Designing a minibinder against molybdenum cofactor guanylyltransferase

The target is molybdenum cofactor guanylyltransferase from Ekhidna.

Target sequence: MVLMGGQSSRMGTDKSALNYHGKPQVEYLFDLLRSKLPKSFVSVRKGQSVGFTDHVIEDSLDTKGPINGIISAMRAHPDKSWLVLAVDLPFVTEQTIDHLIKNRDQTALGTSLATQETGLPEPLIAIWEAHARPVLEEFHIEHDMRCPRKFMMNHEVHLAHPQDDQELYNANNPDEYEFAKSLIQ

Starting binder sequence: RAPGADDDYEELKTPADQRLYLRFLLKTTGGDPAKSFRIFARFYRSVGYTDREILGIVAANADVVPEARQ

The predicted pose of the binder on its target:
Amino acid sequence: MVLMGGQSSRMGTDKSALNYHGKPQVEYLFDLLRSKLPKSFVSVRKGQSVGFTDHVIEDSLDTKGPINGIISAMRAHPDKSWLVLAVDLPFVTEQTIDHLIKNRDQTALGTSLATQETGLPEPLIAIWEAHARPVLEEFHIEHDMRCPRKFMMNHEVHLAHPQDDQELYNANNPDEYEFAKSLIQ
Amino acid sequence: RAPGADDDYEELKTPADQRLYLRFLLKTTGGDPAKSFRIFARFYRSVGYTDREILGIVAANADVVPEARQ
Repeated sequence: MVLMGGQSSRMGTDKSALNYHGKPQVEYLFDLLRSKLPKSFVSVRKGQSVGFTDHVIEDSLDTKGPINGIISAMRAHPDKSWLVLAVDLPFVTEQTIDHLIKNRDQTALGTSLATQETGLPEPLIAIWEAHARPVLEEFHIEHDMRCPRKFMMNHEVHLAHPQDDQELYNANNPDEYEFAKSLIQ
Repeated sequence: RAPGADDDYEELKTPADQRLYLRFLLKTTGGDPAKSFRIFARFYRSVGYTDREILGIVAANADVVPEARQ
């Protein structure tokens, strides 16, 4: 599942529409996932659509942030696990996804890539297991926590490292966009 | 990551978040305090903390480290 993300005030535009690879980033990542998984979806705000697929998961909570998209997908398909990608990941490739899948631990609540530099999990380059849903809903609803990274730091999540930490680079402003674009194109 | 990046940097700012991250690093390094503190310090330096601020945080959370053997 690709998370659309919101408008970023620092980027001044919709990050999902940015073009690193010759098409909108959301479509690039969706096509990448569709090549690897039997079904792929885009996580969208209520009433939002995308032009390239009808496979959407609408936000079902009033919460801001990516935890809404993750819980909404788990609720809509309670027997499914989810490979989750944010759109602000310009350097994610097929090899990144293959490595994540290869390292999947289905007995954990999820499997996340983590940078070697910080050890921090990247919850939006991760597999979220179906059985994690009750734990994630308790974390968010009962304890008023909304950070997926803190969830992964507090719980049993399997971590794997990318070959290059640059694969996990986030582009959050125009300078970072131009930097990433210059390396890709 | 640059200062003022996404919500992830904002969410690791509080004393509780700093303590969580230090415990997490100890777990993921197999209980290695030196490696854990080195990674911890590098992270907060990258988001604009001074070395004095970082040393203060590490000192305040020294109790999460297993006791050193004599």

Nothing here is measured: all structures and effects on binding are computed predictions.

Variant 1. D8L replaces Asp8 in the binder's first helix, which forms a salt bridge with target Arg149. With it in place, predicted binding improves, and this becomes the working design. Leu8 rests against target Leu120 and Arg149, probably suiting their nonpolar carbons. The binder also shifts, bringing its Pro3 to target Tyr169 and its Asp7 to target Arg10 and Asn172.

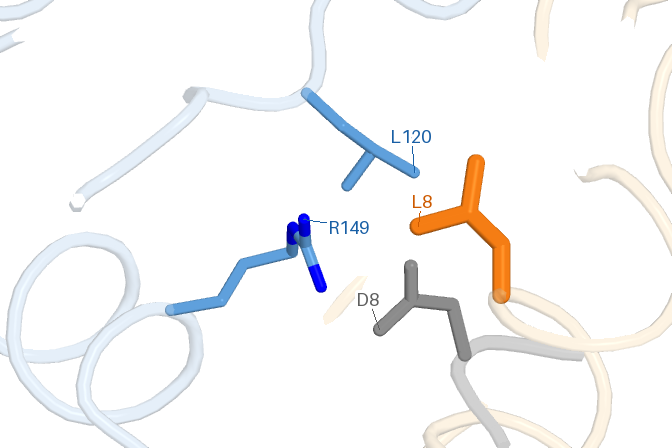
D8L beside target Leu120 and Arg149, with the old side chain gray, the new one orange and target residues blue. In every panel, a dashed line is a polar contact in that particular model; the text goes by what most predictions agree on, which may be fewer bonds.

Variant 2. D17M+L20W alters helix 2, where Asp17 pairs with target Lys150 and Leu20 lies against target Lys150, Met153 and Asn154. The modelled interaction is greatly weakened. Trp20 adds a hydrogen bond to Asn154, but Met17 only grazes Lys150, and the binder moves, losing its Pro3 and Asp7 contacts. Either the lost charge or the added bulk could be responsible.

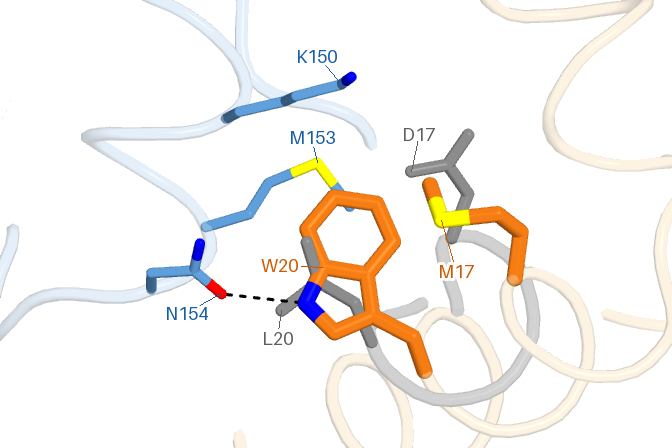
D17M+L20W with target Lys150, Met153 and Asn154.

Variant 3. E11Y replaces Glu11 in helix 1, which has a salt bridge to target Arg149 and a backbone hydrogen bond to target Lys150. This variant is predicted to bind worse. Tyr11 exchanges both for contact with target Cys147, suggesting that a ring cannot substitute for an acid beside these basic residues.

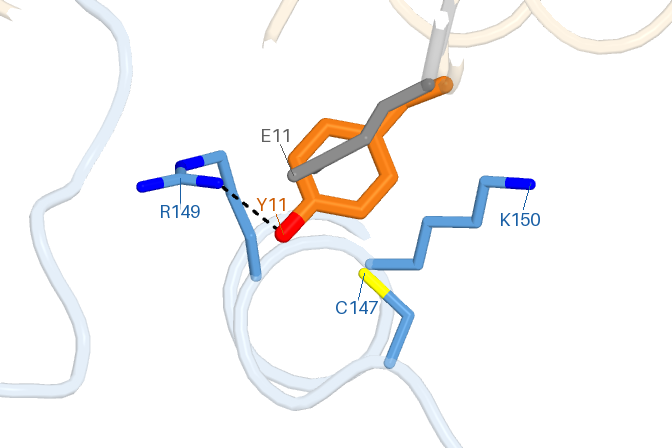
E11Y with target Cys147, Arg149 and Lys150.

Variant 4. L8E+I39V changes Leu8, which touches target Leu120 and Arg149, and Ile39 in helix 3, which touches target Thr118. The expected effect is a decrease in binding. Val39 still reaches Thr118, while Glu8 pairs with Arg149 but leaves Leu120 as the binder shifts. This fits a preference for leucine over an acid at position 8, although I39V may contribute.

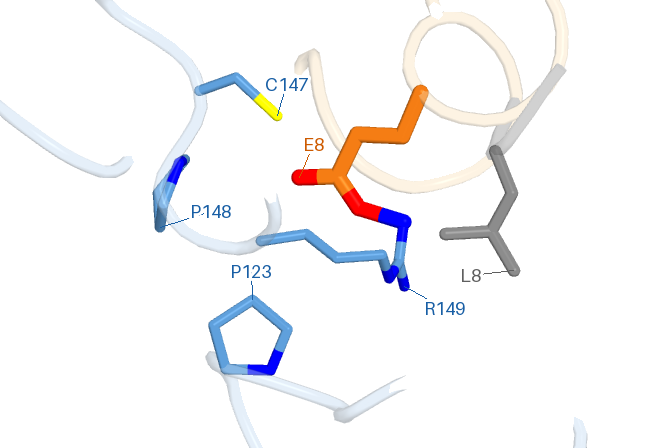
L8E with target Pro123, Cys147, Pro148 and Arg149.

Variant 5. D7N+D17Y removes two acids: Asp7 in helix 1, which pairs with target Arg10 and hydrogen-bonds to target Asn172, and Asp17, the partner of target Lys150. With both replaced, the binder is predicted to bind far worse. Asn7 holds no lasting contact, Tyr17 only brushes the target, and binder Pro3 and Leu8 lose their partners. Losing the salt bridges plausibly unseats the binder.

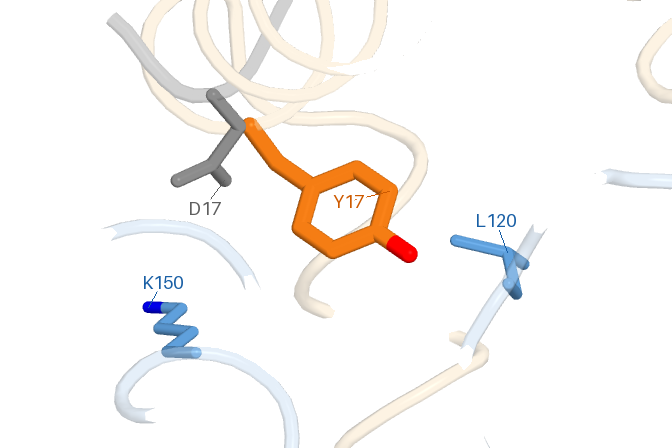
D17Y with target Leu120 and Lys150.

Variant 6. K27R replaces Lys27 in helix 2, which skims target Met153, His155 and Glu156. The computed interaction stays about as strong, and the working design keeps lysine. Arg27 hydrogen-bonds to the backbone of Met153 and His155 and pairs with Glu156. Such polar bonds may only repay the cost of displacing water.

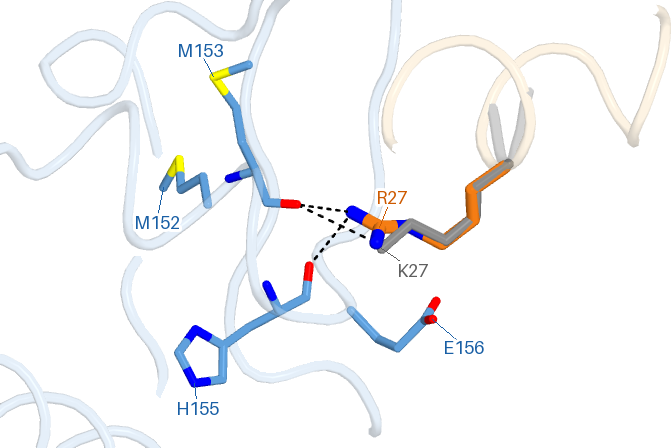
K27R with target Met153, His155 and Glu156.

Variant 7. D17E+Y21Q lengthens the acid facing target Lys150 and replaces Tyr21 in helix 2, which hydrogen-bonds to the backbone of target Thr118 and lies on target Leu120 and Met153. This variant is predicted to bind far worse. No reliable bound arrangement emerges, so new contacts cannot be described. Loss of the tyrosine is a plausible cause, but it is not isolated.

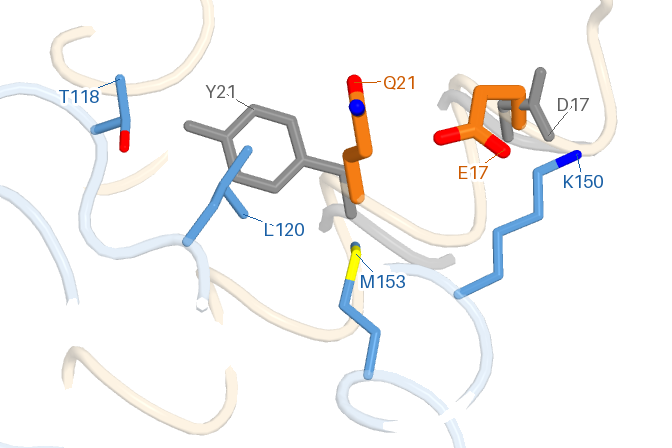
D17E+Y21Q with target Thr118, Leu120, Lys150 and Met153.

Variant 8. E11R+K27R reverses the charge of Glu11, which engages target Arg149 and Lys150, and again replaces Lys27 near target Glu156. Predicted binding falls. Arg27 makes the same bonds as before, while Arg11 hardly reaches Lys150. Since K27R alone is neutral, E11R is the likely cause, putting a positive charge beside two others.

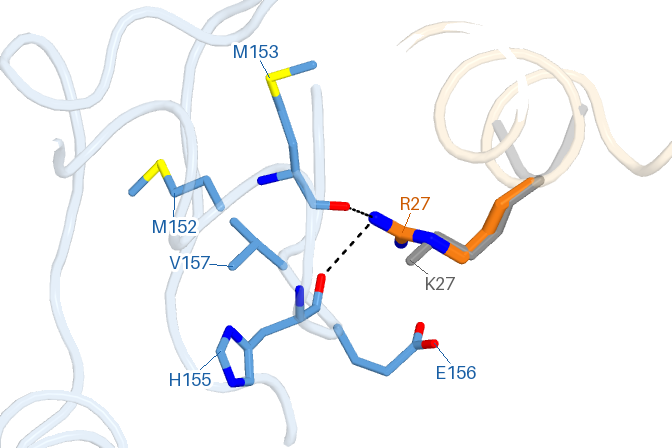
K27R with target Met153, His155, Glu156 and Val157.

Variant 9. A2I+P33E changes Ala2, a loop residue just reaching target Glu117, and Pro33 in helix 3, which has no stable target contact. With these in place, the binder is expected to bind better, and both enter the working design. Ile2 settles against target Glu117 and Thr118, while Glu33 finds no partner. The larger side chain at position 2 may help, though this pair cannot apportion credit.

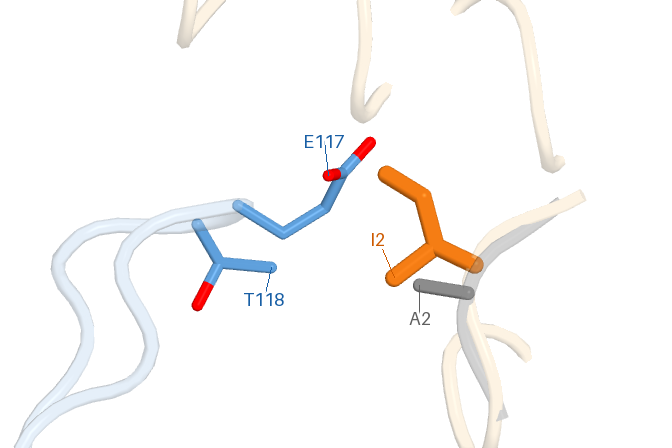
A2I with target Glu117 and Thr118.

Variant 10. F24H+P66E changes Phe24 in helix 2, which sits against target Pro121, Met153 and Leu159, and binder Pro66 in helix 4, which has no regular target partner. The modelled interaction is strengthened, and both are carried forward. His24 still touches Pro121 and Met153 and adds a hydrogen bond to the backbone of target Gly119, while Glu66 stays unengaged. A polar ring may suit this site, but the two effects are not separated.

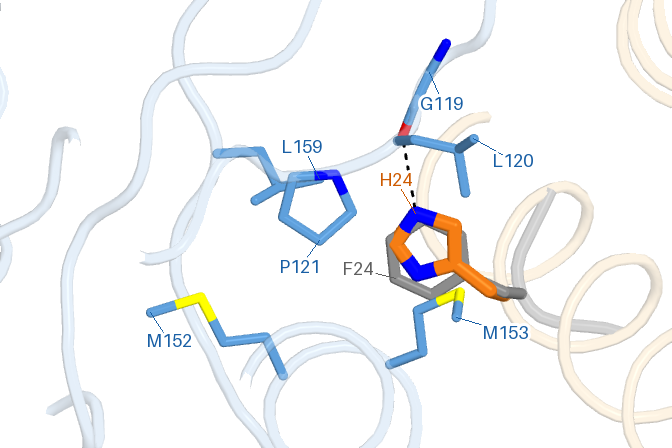
F24H with target Gly119, Pro121, Met153 and Leu159.

Variant 11. R42N replaces Arg42 in helix 3, which leans on target Glu117 and forms a salt bridge with it. This variant is predicted to bind about as well and is not adopted. Asn42 has no persistent contact, so the bridge appears to add little.

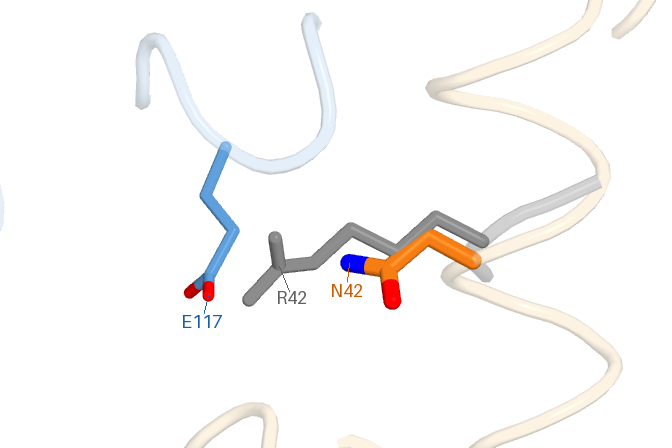
R42N with target Glu117.

Variant 12. R42A cuts the same partner of target Glu117 down to a methyl group. The computed change in binding is negligible, and Arg42 stays. Ala42 also loses the contact, supporting the inference that this charge pair is dispensable.

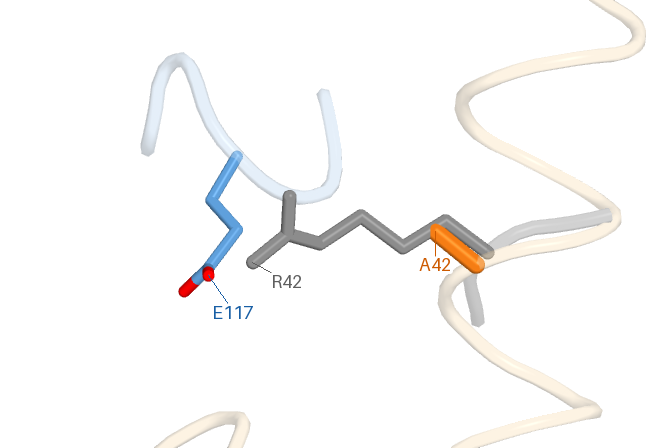
R42A with target Glu117.

Variant 13. Y21E+F43G removes two rings: Tyr21, which engages target Thr118 and Leu120, and Phe43 in helix 3, which lightly touches Thr118. With these replacements, predicted binding is far worse. The binder cannot be placed with confidence. Losing the tyrosine may be the reason, though glycine could also loosen helix 3.

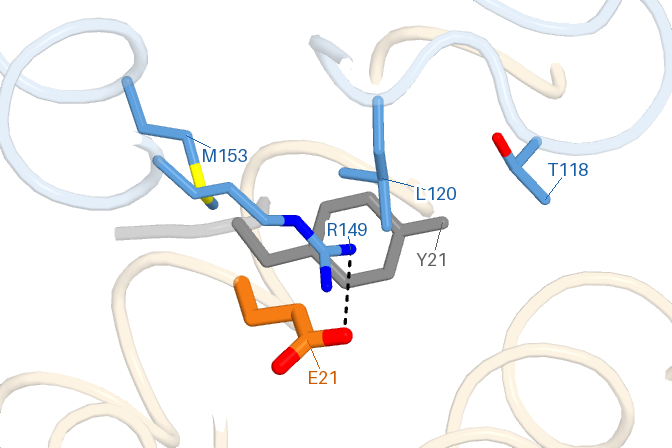
Y21E with target Thr118, Leu120, Arg149 and Met153.

Variant 14. E11D+Y21N shortens Glu11, which contacts target Cys147, Arg149 and Lys150, and takes Tyr21 away from target Thr118 and Leu120. The predicted interaction is greatly weakened. Again no dependable complex emerges. Every variant lacking Tyr21 shares this result, which points to it as an anchor, although it is never replaced alone.

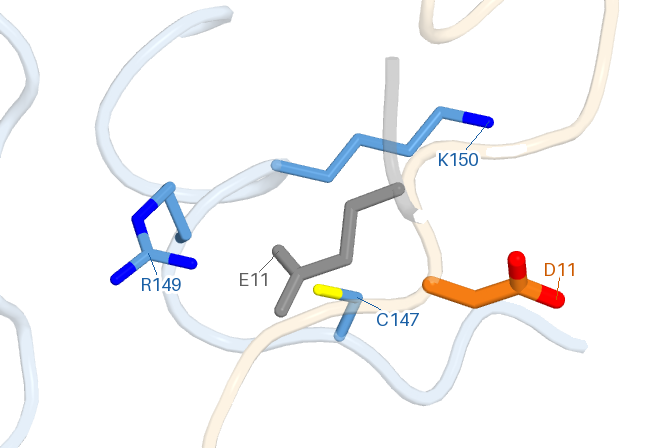
E11D with target Cys147, Arg149 and Lys150.

Variant 15. I2A returns Ile2, now resting on target Glu117, to alanine. This variant is expected to bind worse. Ala2 scarcely reaches Glu117. Because binder Glu33 remains, the comparison isolates a benefit from isoleucine, probably through its larger contact surface.

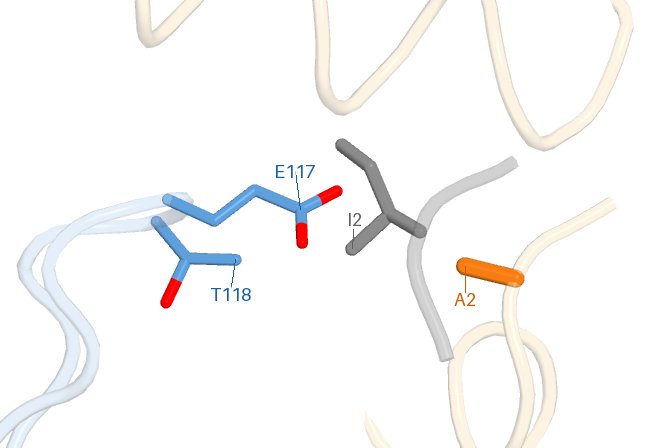
I2A with target Glu117 and Thr118.

Variant 16. P3L+I39H changes loop residue Pro3, which lies on target Tyr169, and Ile39, which meets target Thr118. The computed result is a large decrease in binding. His39 gains a hydrogen bond to the backbone of target Glu117, but Leu3 leaves Tyr169, and binder Ile2 and Asp7 lose their contacts. Either losing proline's rigidity or accommodating histidine could displace the binder.

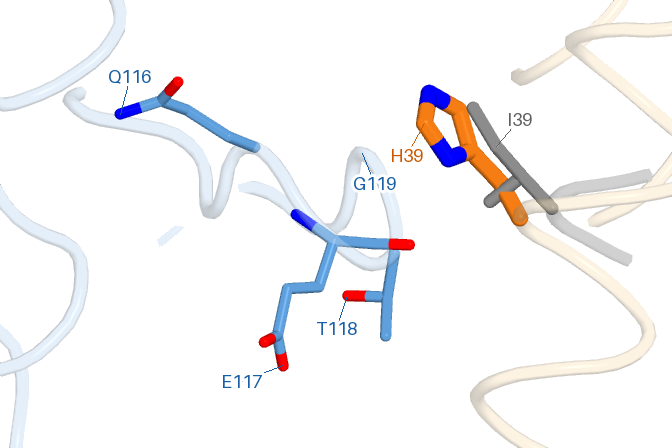
I39H with target Gln116, Glu117, Thr118 and Gly119.

Variant 17. L8Y+D17E enlarges Leu8, next to target Leu120 and Arg149, and Asp17, paired with target Lys150. With both in place, the binder is predicted to bind far worse. Glu17 keeps the salt bridge, but Tyr8 moves to target Pro66 and Pro148 as the binder shifts. Tyrosine may be too large for the leucine's site, although the longer acid could also matter.

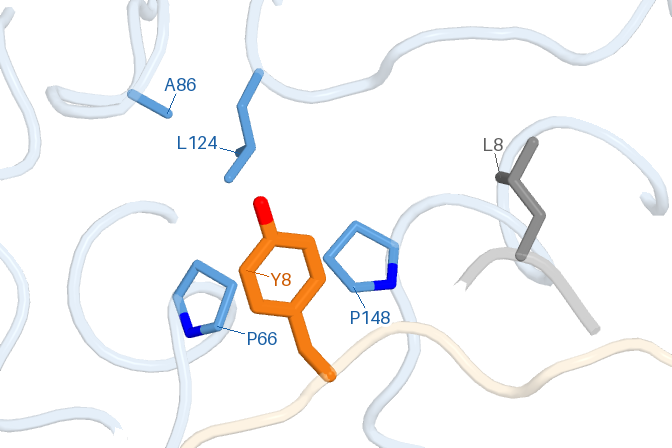
L8Y with target Pro66, Ala86, Leu124 and Pro148.

The best design overall is variant 10, carrying A2I+D8L+F24H+P33E+P66E. It is predicted to bind far better than the start, and its interface is modelled with confidence.

Final binder sequence: RIPGADDLYEELKTPADQRLYLRHLLKTTGGDEAKSFRIFARFYRSVGYTDREILGIVAANADVVEEARQ

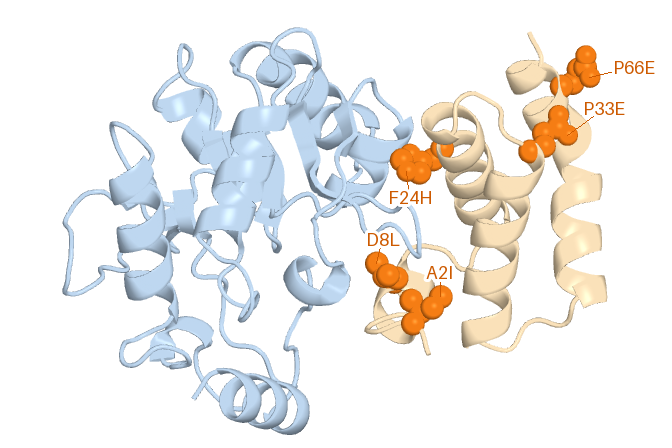
The final complex, with the target pale blue, the binder pale orange and side chains that differ from the start as orange spheres.

The predictions favor a binder that gathers Leu8, Leu12 and Tyr21 around target Leu120, with the tyrosine also hydrogen-bonding to the backbone of target Thr118. They favor acids at binder positions 7, 11 and 17, facing target Arg10, Arg149 and Lys150, and isoleucine at position 2 against target Glu117. Single replacements support Ile2, Leu8 and Glu11 directly. Leu12 is untested, and the others rest on paired changes, as do proline at binder position 3, leucine at 20, histidine at 24 and isoleucine at 39.

The changes to avoid, by these predictions, are losing Tyr21, removing or reversing those negative charges, and putting an acid or a large ring at position 8. Salt bridges from binder positions 27 and 42 make little difference to expected binding.